Shaping a minibinder against lumazine synthase

A phenylalanine on one helix of bacterial 6,7-dimethyl-8-ribityllumazine synthase, an enzyme of riboflavin biosynthesis, sat in the middle of the site for a 63-residue minibinder. Every structure and binding outcome here was computed rather than measured.

Target sequence: MTSTDTTSSKQTVAFIQACWHRDIVDRCKESFQKEMSSRSDINVECFEVAGAFEIPLHAKLLAQTGKYAAIVGAGLVTNSGIYRHEYVAQAVVSGLMQVQLETTTPVFSVVLTPHNFHNSEEHISFFREHFVVKGAEAASACISTLASLAKLKA

Starting binder: SNYLGFDGRDQALHDEYMRFLARLKYLLKNGRVADARRFVRENPAIADFAKPMVELYFRRYAQ

Backbone model:
């Protein structure tokens, strides 16, 4: 056994993303991974789920394992089908905050709900680049929160 | 903050982005390519953020 053992001393964070608008949301995942690797030794495990409604359940199940120091949920919720996207986004974000409170695991939400998402080149490109910013912000918040919690528990 | 959703800074960025692209498109569609290049140089932060669209606009409207 070389650099690994039966338990890791490094913290691990789960990044959960919905599969819709993958071209856009993947920019958040990539940015988050890059920022986490450049600023910390925290491991990132990525999960993809079928839709935004699946994010809170996955977050709860992952938090209940005790393996993850924090959880990030990412998605782009737009009008699709029979539900208003604002209602879907509100339910998902509220569910993620409930997971945090129930499990005492920090949960970060990068579930964006643009008011006027149009399937135009300009809008797609805006959100693609904007998710890069949000991914980096999520990483910063995650690192800062974990450092603060470590001091609280010390 | 655990909530990293859309806020006022994001709205300002969105509005600046759309205004920048509208002006750039106008210049290019009117054959003012030199003015468009100068406009990009004069607005480096938003132009960098919008780089994929800037490249697309020059490719599509300058030729």
């Amino acid at each position: 056994m070389t650099s690994t053992d039966t338990t890791s001393s490094k913290q691990t964070v789960a990044f959960i993303q919905a599969c819709w608008h993958r071209d856009i949301v993947d920019r958040c995942k990539e940015s988050f991974q890059k920022e986490m690797s450049s600023r910390s030794d925290i491991n990132v495990e990525c999960f993809e789920v079928a839709g935004a409604f699946e994010i809170p359940l996955h977050a709860k199940l992952l938090a209940q394992t005790g393996k993850y120091a924090a959880i990030v949920g990412a998605g782009l919720v737009t009008n699709s089908g029979i539900y208003r996207h604002e209602y879907v986004a509100q339910a998902v974000v509220s569910g993620l905050m409930q997971v945090q409170l129930e499990t005492t695991t920090p949960v970060f939400s990068v579930v964006l709900t643009p008011h006027n998402f149009h399937n135009s080149e300009e809008h797609i490109s805006f959100f693609r680049e904007h998710f890069v910013v949000k991914g980096a912000e999520a990483a910063s918040a995650c690192i800062s929160t974990l450092a603060s919690l470590a001091k609280l528990k010390a | 903050s655990n909530y990293l959703g859309f806020d006022g800074r994001d709205q300002a960025l969105h509005d600046e982005y759309m205004r920048f692209l509208a002006r750039l498109k106008y210049l290019l569609k009117n054959g003012r390519v030199a003015d468009a290049r100068r406009f990009v140089r004069e607005n480096p932060a938003i132009a960098d953020f919008a780089k994929p669209m800037v490249e697309l606009y020059f490719r599509r409207y300058a030729q």

That residue was the target's Phe126, on a helix shared with Glu121, Glu122, His123 and His130. The binder laid its first and third helices against this surface, while its N-terminal loop paired with a target strand at Ser109. Each candidate made one swap in the running best, and only improvements were carried forward.

F6A trimmed a binder loop residue that only grazed the target's Leu112, Phe126 and His130. In this variant, the interaction was predicted to be preserved. Ala6 made no steady contact, which suggested that the ring had contributed little.

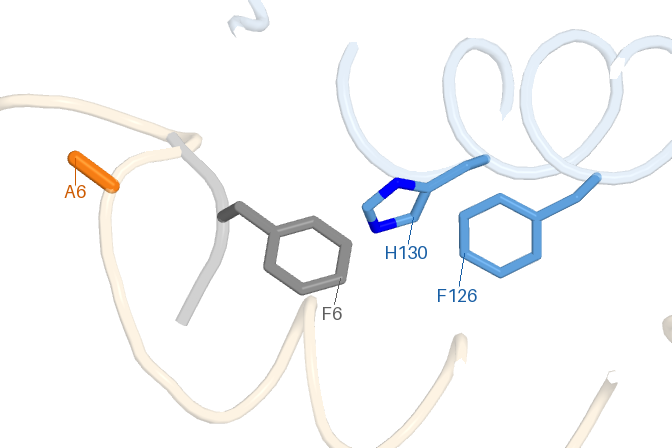
F6A near target Phe126 and His130, with the old side chain gray, the new one orange and target residues blue. The close-ups each come from a single predicted structure, whose polar contacts are dashed; the text goes by what most predictions agree on, which may be fewer bonds.

L21Q changed a leucine in the binder's first helix that rested against the target's Glu122. The prediction was a far poorer binder than the running best. Gln21 still touched Glu122, but the binder's Met53 and Tyr57 lost their packing against it. A polar amide may have unsettled the hydrophobic cluster between the binder's helices.

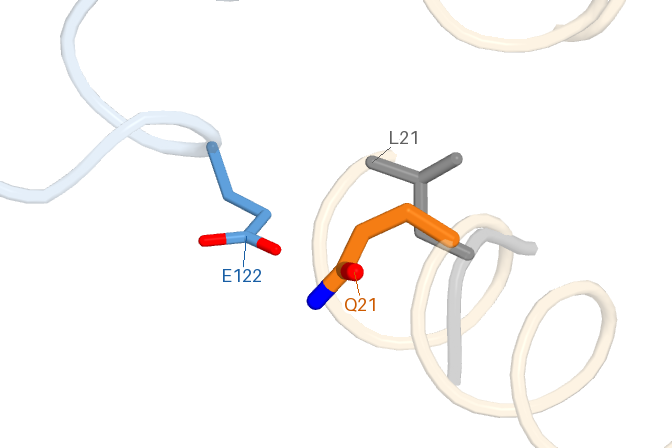
L21Q beside target Glu122.

Y17V replaced a first-helix tyrosine that packed against the target's Glu122 and Phe126 and hydrogen-bonded to their backbone. The swap was expected to leave the complex about as strong. Val17 kept only the Phe126 contact, while the binder's Phe6, His14 and Met18 found new packing that may have offset the loss.

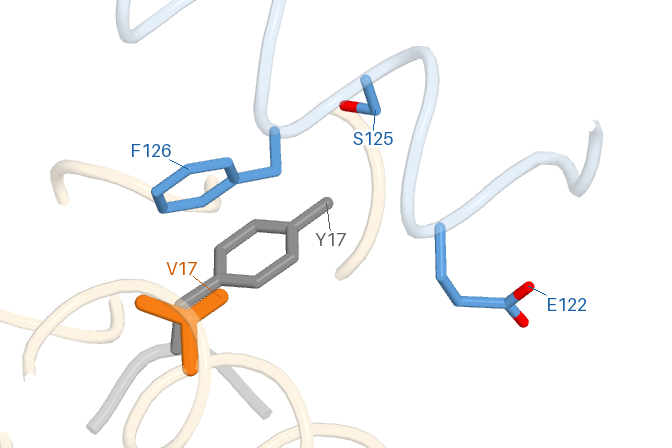
Y17V with target Glu122, Ser125 and Phe126.

M18Y put a ring in the first helix where methionine had touched the target's Glu122 and His123. This candidate was expected to fall short of the running best. Tyr18 lay against His123 and Phe126, but the binder shifted, losing the hydrogen bond from its Gly5 to the target's Lys134 and the packing of its Leu13. The rigid ring probably fitted less easily than flexible methionine.

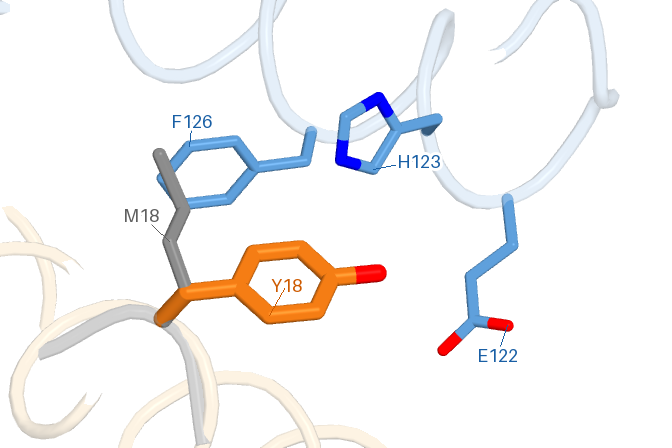
M18Y with target Glu122, His123 and Phe126, the old binder laid onto the new pose.

H14G removed a first-helix side chain that hydrogen-bonded to the target's His123 and leaned on Phe126. The predicted consequence was weaker binding. Gly14 had no lasting contact, and the binder took a different pose. Losing the ring likely removed an anchor, and glycine also tends to loosen helices.

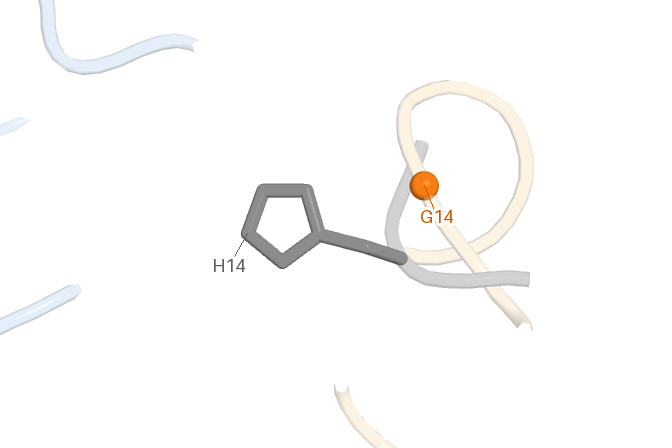
H14G, with the old binder laid onto the new pose.

Y17R returned to the binder tyrosine that lay across the target's Glu122 and Phe126. The modelled interaction was greatly weakened. Arg17 kept only the Phe126 contact, and the binder's Phe49 came off the target's His130. Valine had given up the same hydrogen bonds harmlessly, so the likelier problem was a long, charged side chain amid hydrophobic packing.

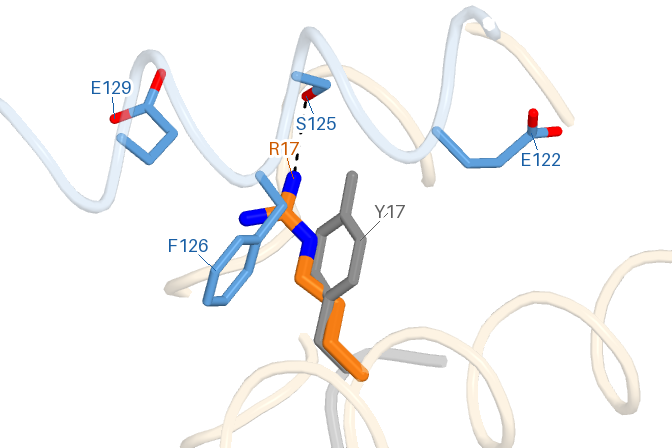
Y17R with target Glu122, Ser125, Phe126 and Glu129.

H14F offered a nonpolar ring in place of the binder histidine that met the target's His123 and Phe126. It gave a far better predicted binder and became the running best. Phe14 gave up the hydrogen bond and packed against both target rings. Taken with the glycine result, this suggested that the spot rewarded aromatic packing more than polar pairing.

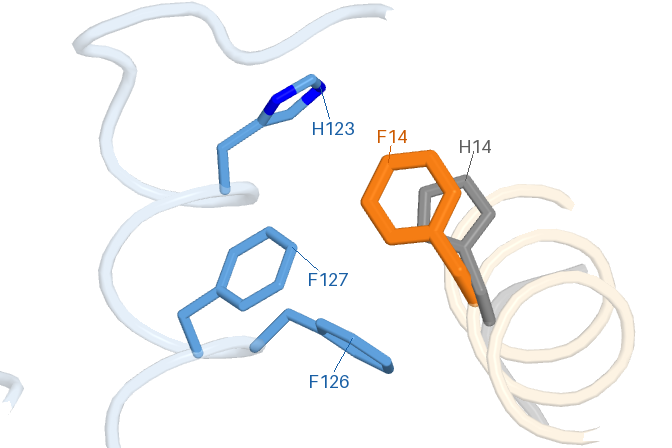
H14F with target His123, Phe126 and Phe127.

L21Y, made with Phe14 now in place, enlarged the binder leucine beside the target's Glu122. It was expected to weaken the complex. Tyr21 still touched Glu122, but the binder's Tyr17 lost its hydrogen bonds and its packing on that glutamate. Both replacements for Leu21 had disturbed neighbors, so leucine's compact, nonpolar shape seemed to suit the space.

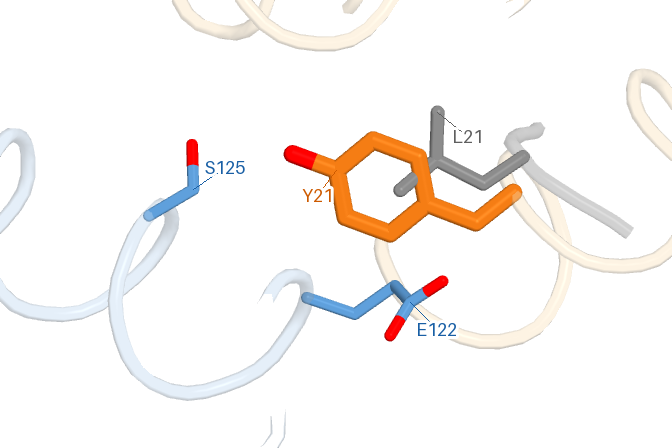
L21Y with target Glu122 and Ser125.

L13W added bulk where a first-helix leucine touched the target's Phe126. The variant was expected to fall far short of the running best. It could not be placed on the target with confidence, leaving no contacts to interpret. The indole may simply have been too large.

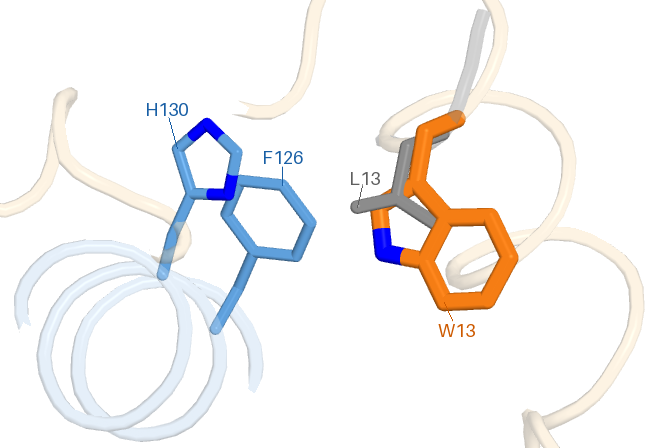
L13W near target Phe126 and His130, the variant laid onto the earlier design's pose.

L4R altered a binder loop residue that packed against the target's Val110, Glu137 and Ala138 and used its backbone to hydrogen-bond with Ser109 and Lys134. The computed result was roughly unchanged binding. Arg4 merely brushed Ser109, while the binder's Tyr3 gained contacts with the target's Met97 and the Val107 backbone. The loop apparently had another way to settle.

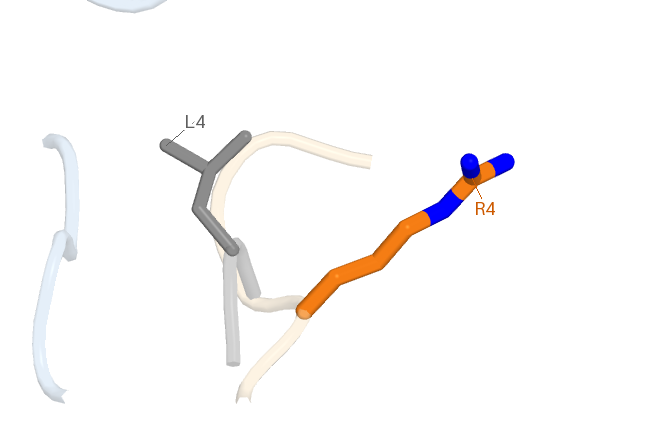
L4R, with the old binder laid onto the new pose.

L13H tried a smaller, polar ring in place of the binder leucine on the target's Phe126. The interaction was predicted to be much weaker. His13 held no steady contact, the pose shifted, and the binder's Tyr17 lost its hydrogen bonds. Alongside tryptophan, this pointed to a position that preferred a moderately sized aliphatic side chain.

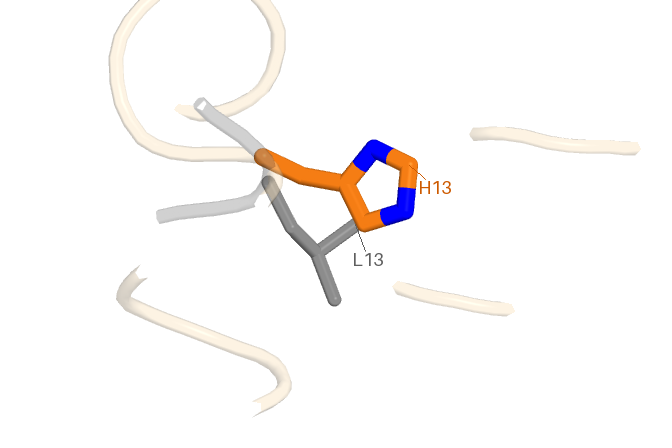
L13H, with the old binder laid onto the new pose.

R60Y replaced an arginine in the binder's third helix that formed a salt bridge with the target's Glu121. The model suggested a poorer binder than the running best. Tyr60 found no stable contact, probably because a neutral ring could not replace the charge pairing.

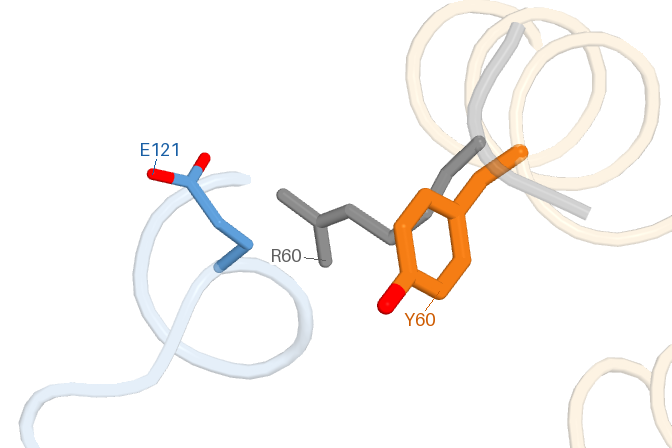
R60Y near target Glu121.

R60L put an aliphatic side chain in place of the same binder arginine opposite the target's Glu121. This swap was expected to weaken the complex. Leu60 also failed to engage the target. With two different neutral residues faring alike, the lost positive charge was the likely cause.

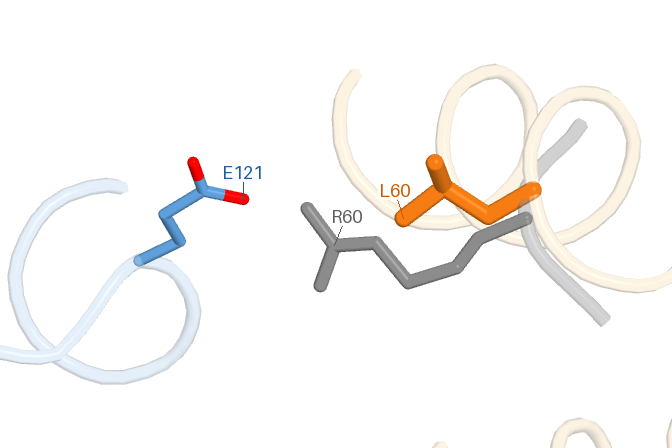
R60L near target Glu121.

N2S shortened a binder loop residue that hydrogen-bonded to the target's Gln100 and the backbone of Val107 and Ser109, and packed against Phe108. The candidate was expected to equal the running best. Ser2 kept all those contacts, so a small hydroxyl could apparently do the amide's job.

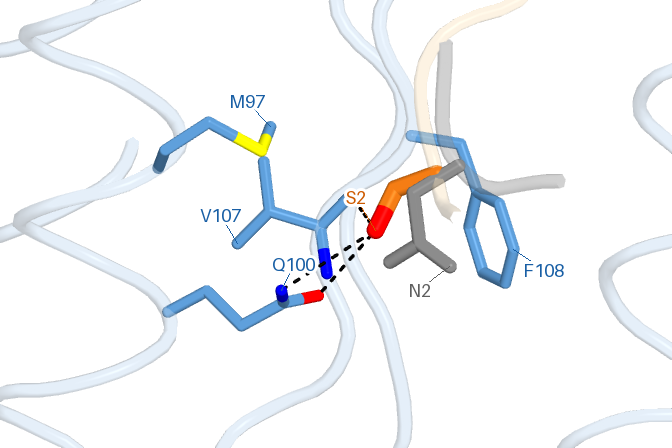
N2S with target Met97, Gln100, Val107 and Phe108.

Y3R placed a charge where a binder loop tyrosine rested on the target's Val93. Predicted binding was preserved. Arg3 also lay against Val93, perhaps because the hydrocarbon part of its side chain supplied enough nonpolar surface.

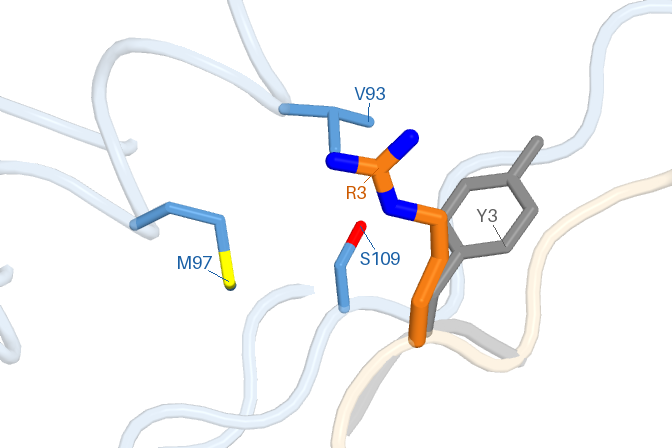
Y3R with target Val93, Met97 and Ser109.

M53Q changed a third-helix methionine that packed against the target's Glu121, Glu122 and Ser125. In this variant, the computed interaction was sharply weakened. Gln53 touched the same residues, so the contacts did not explain the drop. One possibility was the cost of burying an amide where a nonpolar side chain had been.

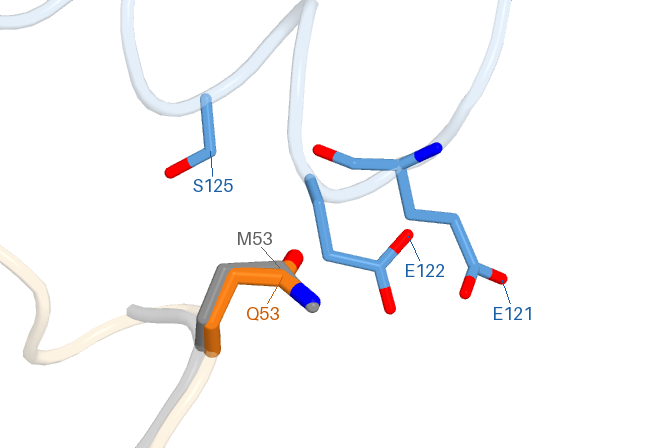
M53Q with target Glu121, Glu122 and Ser125.

F6W enlarged the binder's loop phenylalanine, which in the running best packed against the target's Phe126, Phe127 and His130. It yielded a better predicted binder and was kept. Trp6 left His130, stayed on both phenylalanines and reached Leu112, Thr113 and Pro114. Alanine had cost nothing in the starting design, so the gain plausibly came from an indole spanning surface that the smaller ring could not cover.

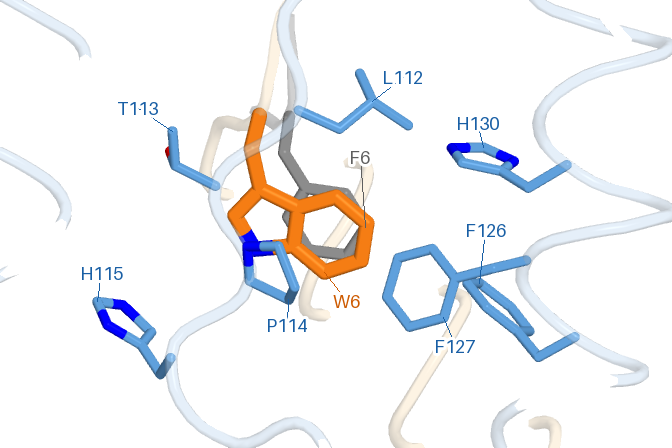
F6W with target Leu112, Thr113, Pro114, His115, Phe126, Phe127 and His130.

The best design overall carried H14F and F6W. It was predicted to bind far better than the starting binder, with a confidently modelled interface.

Final binder: SNYLGWDGRDQALFDEYMRFLARLKYLLKNGRVADARRFVRENPAIADFAKPMVELYFRRYAQ

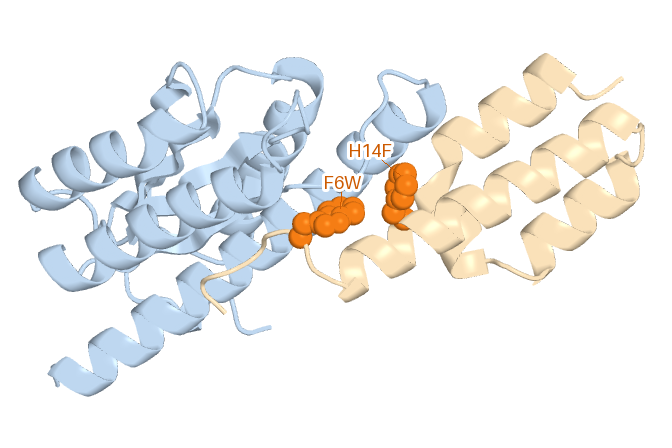
The final complex, with the target pale blue, the binder pale orange and the changed side chains, Trp6 and Phe14, as orange spheres.

For this target, the predictions favored hydrophobic packing around its Phe126. On the binder, that meant phenylalanine at position 14 against the target's His123 and Phe126, tryptophan at 6 reaching toward Leu112 and Pro114, and leucine at 13. Position 17 accepted tyrosine or valine. Around the target's Glu121 and Glu122, the models preferred the binder's nonpolar Met18, Leu21 and Met53, with positively charged Arg60 pairing with Glu121. Binder positions 2 to 4 were more forgiving, each tolerating the swap tried there.

The predictions argued against rings at binder positions 13, 18 and 21, glycine at 14, arginine at 17, glutamine at 21 or 53, and neutral replacements at 60. Even beside the target's glutamates, they favored keeping the binder's packing residues nonpolar and leaving the charge pairing to the edge of the interface.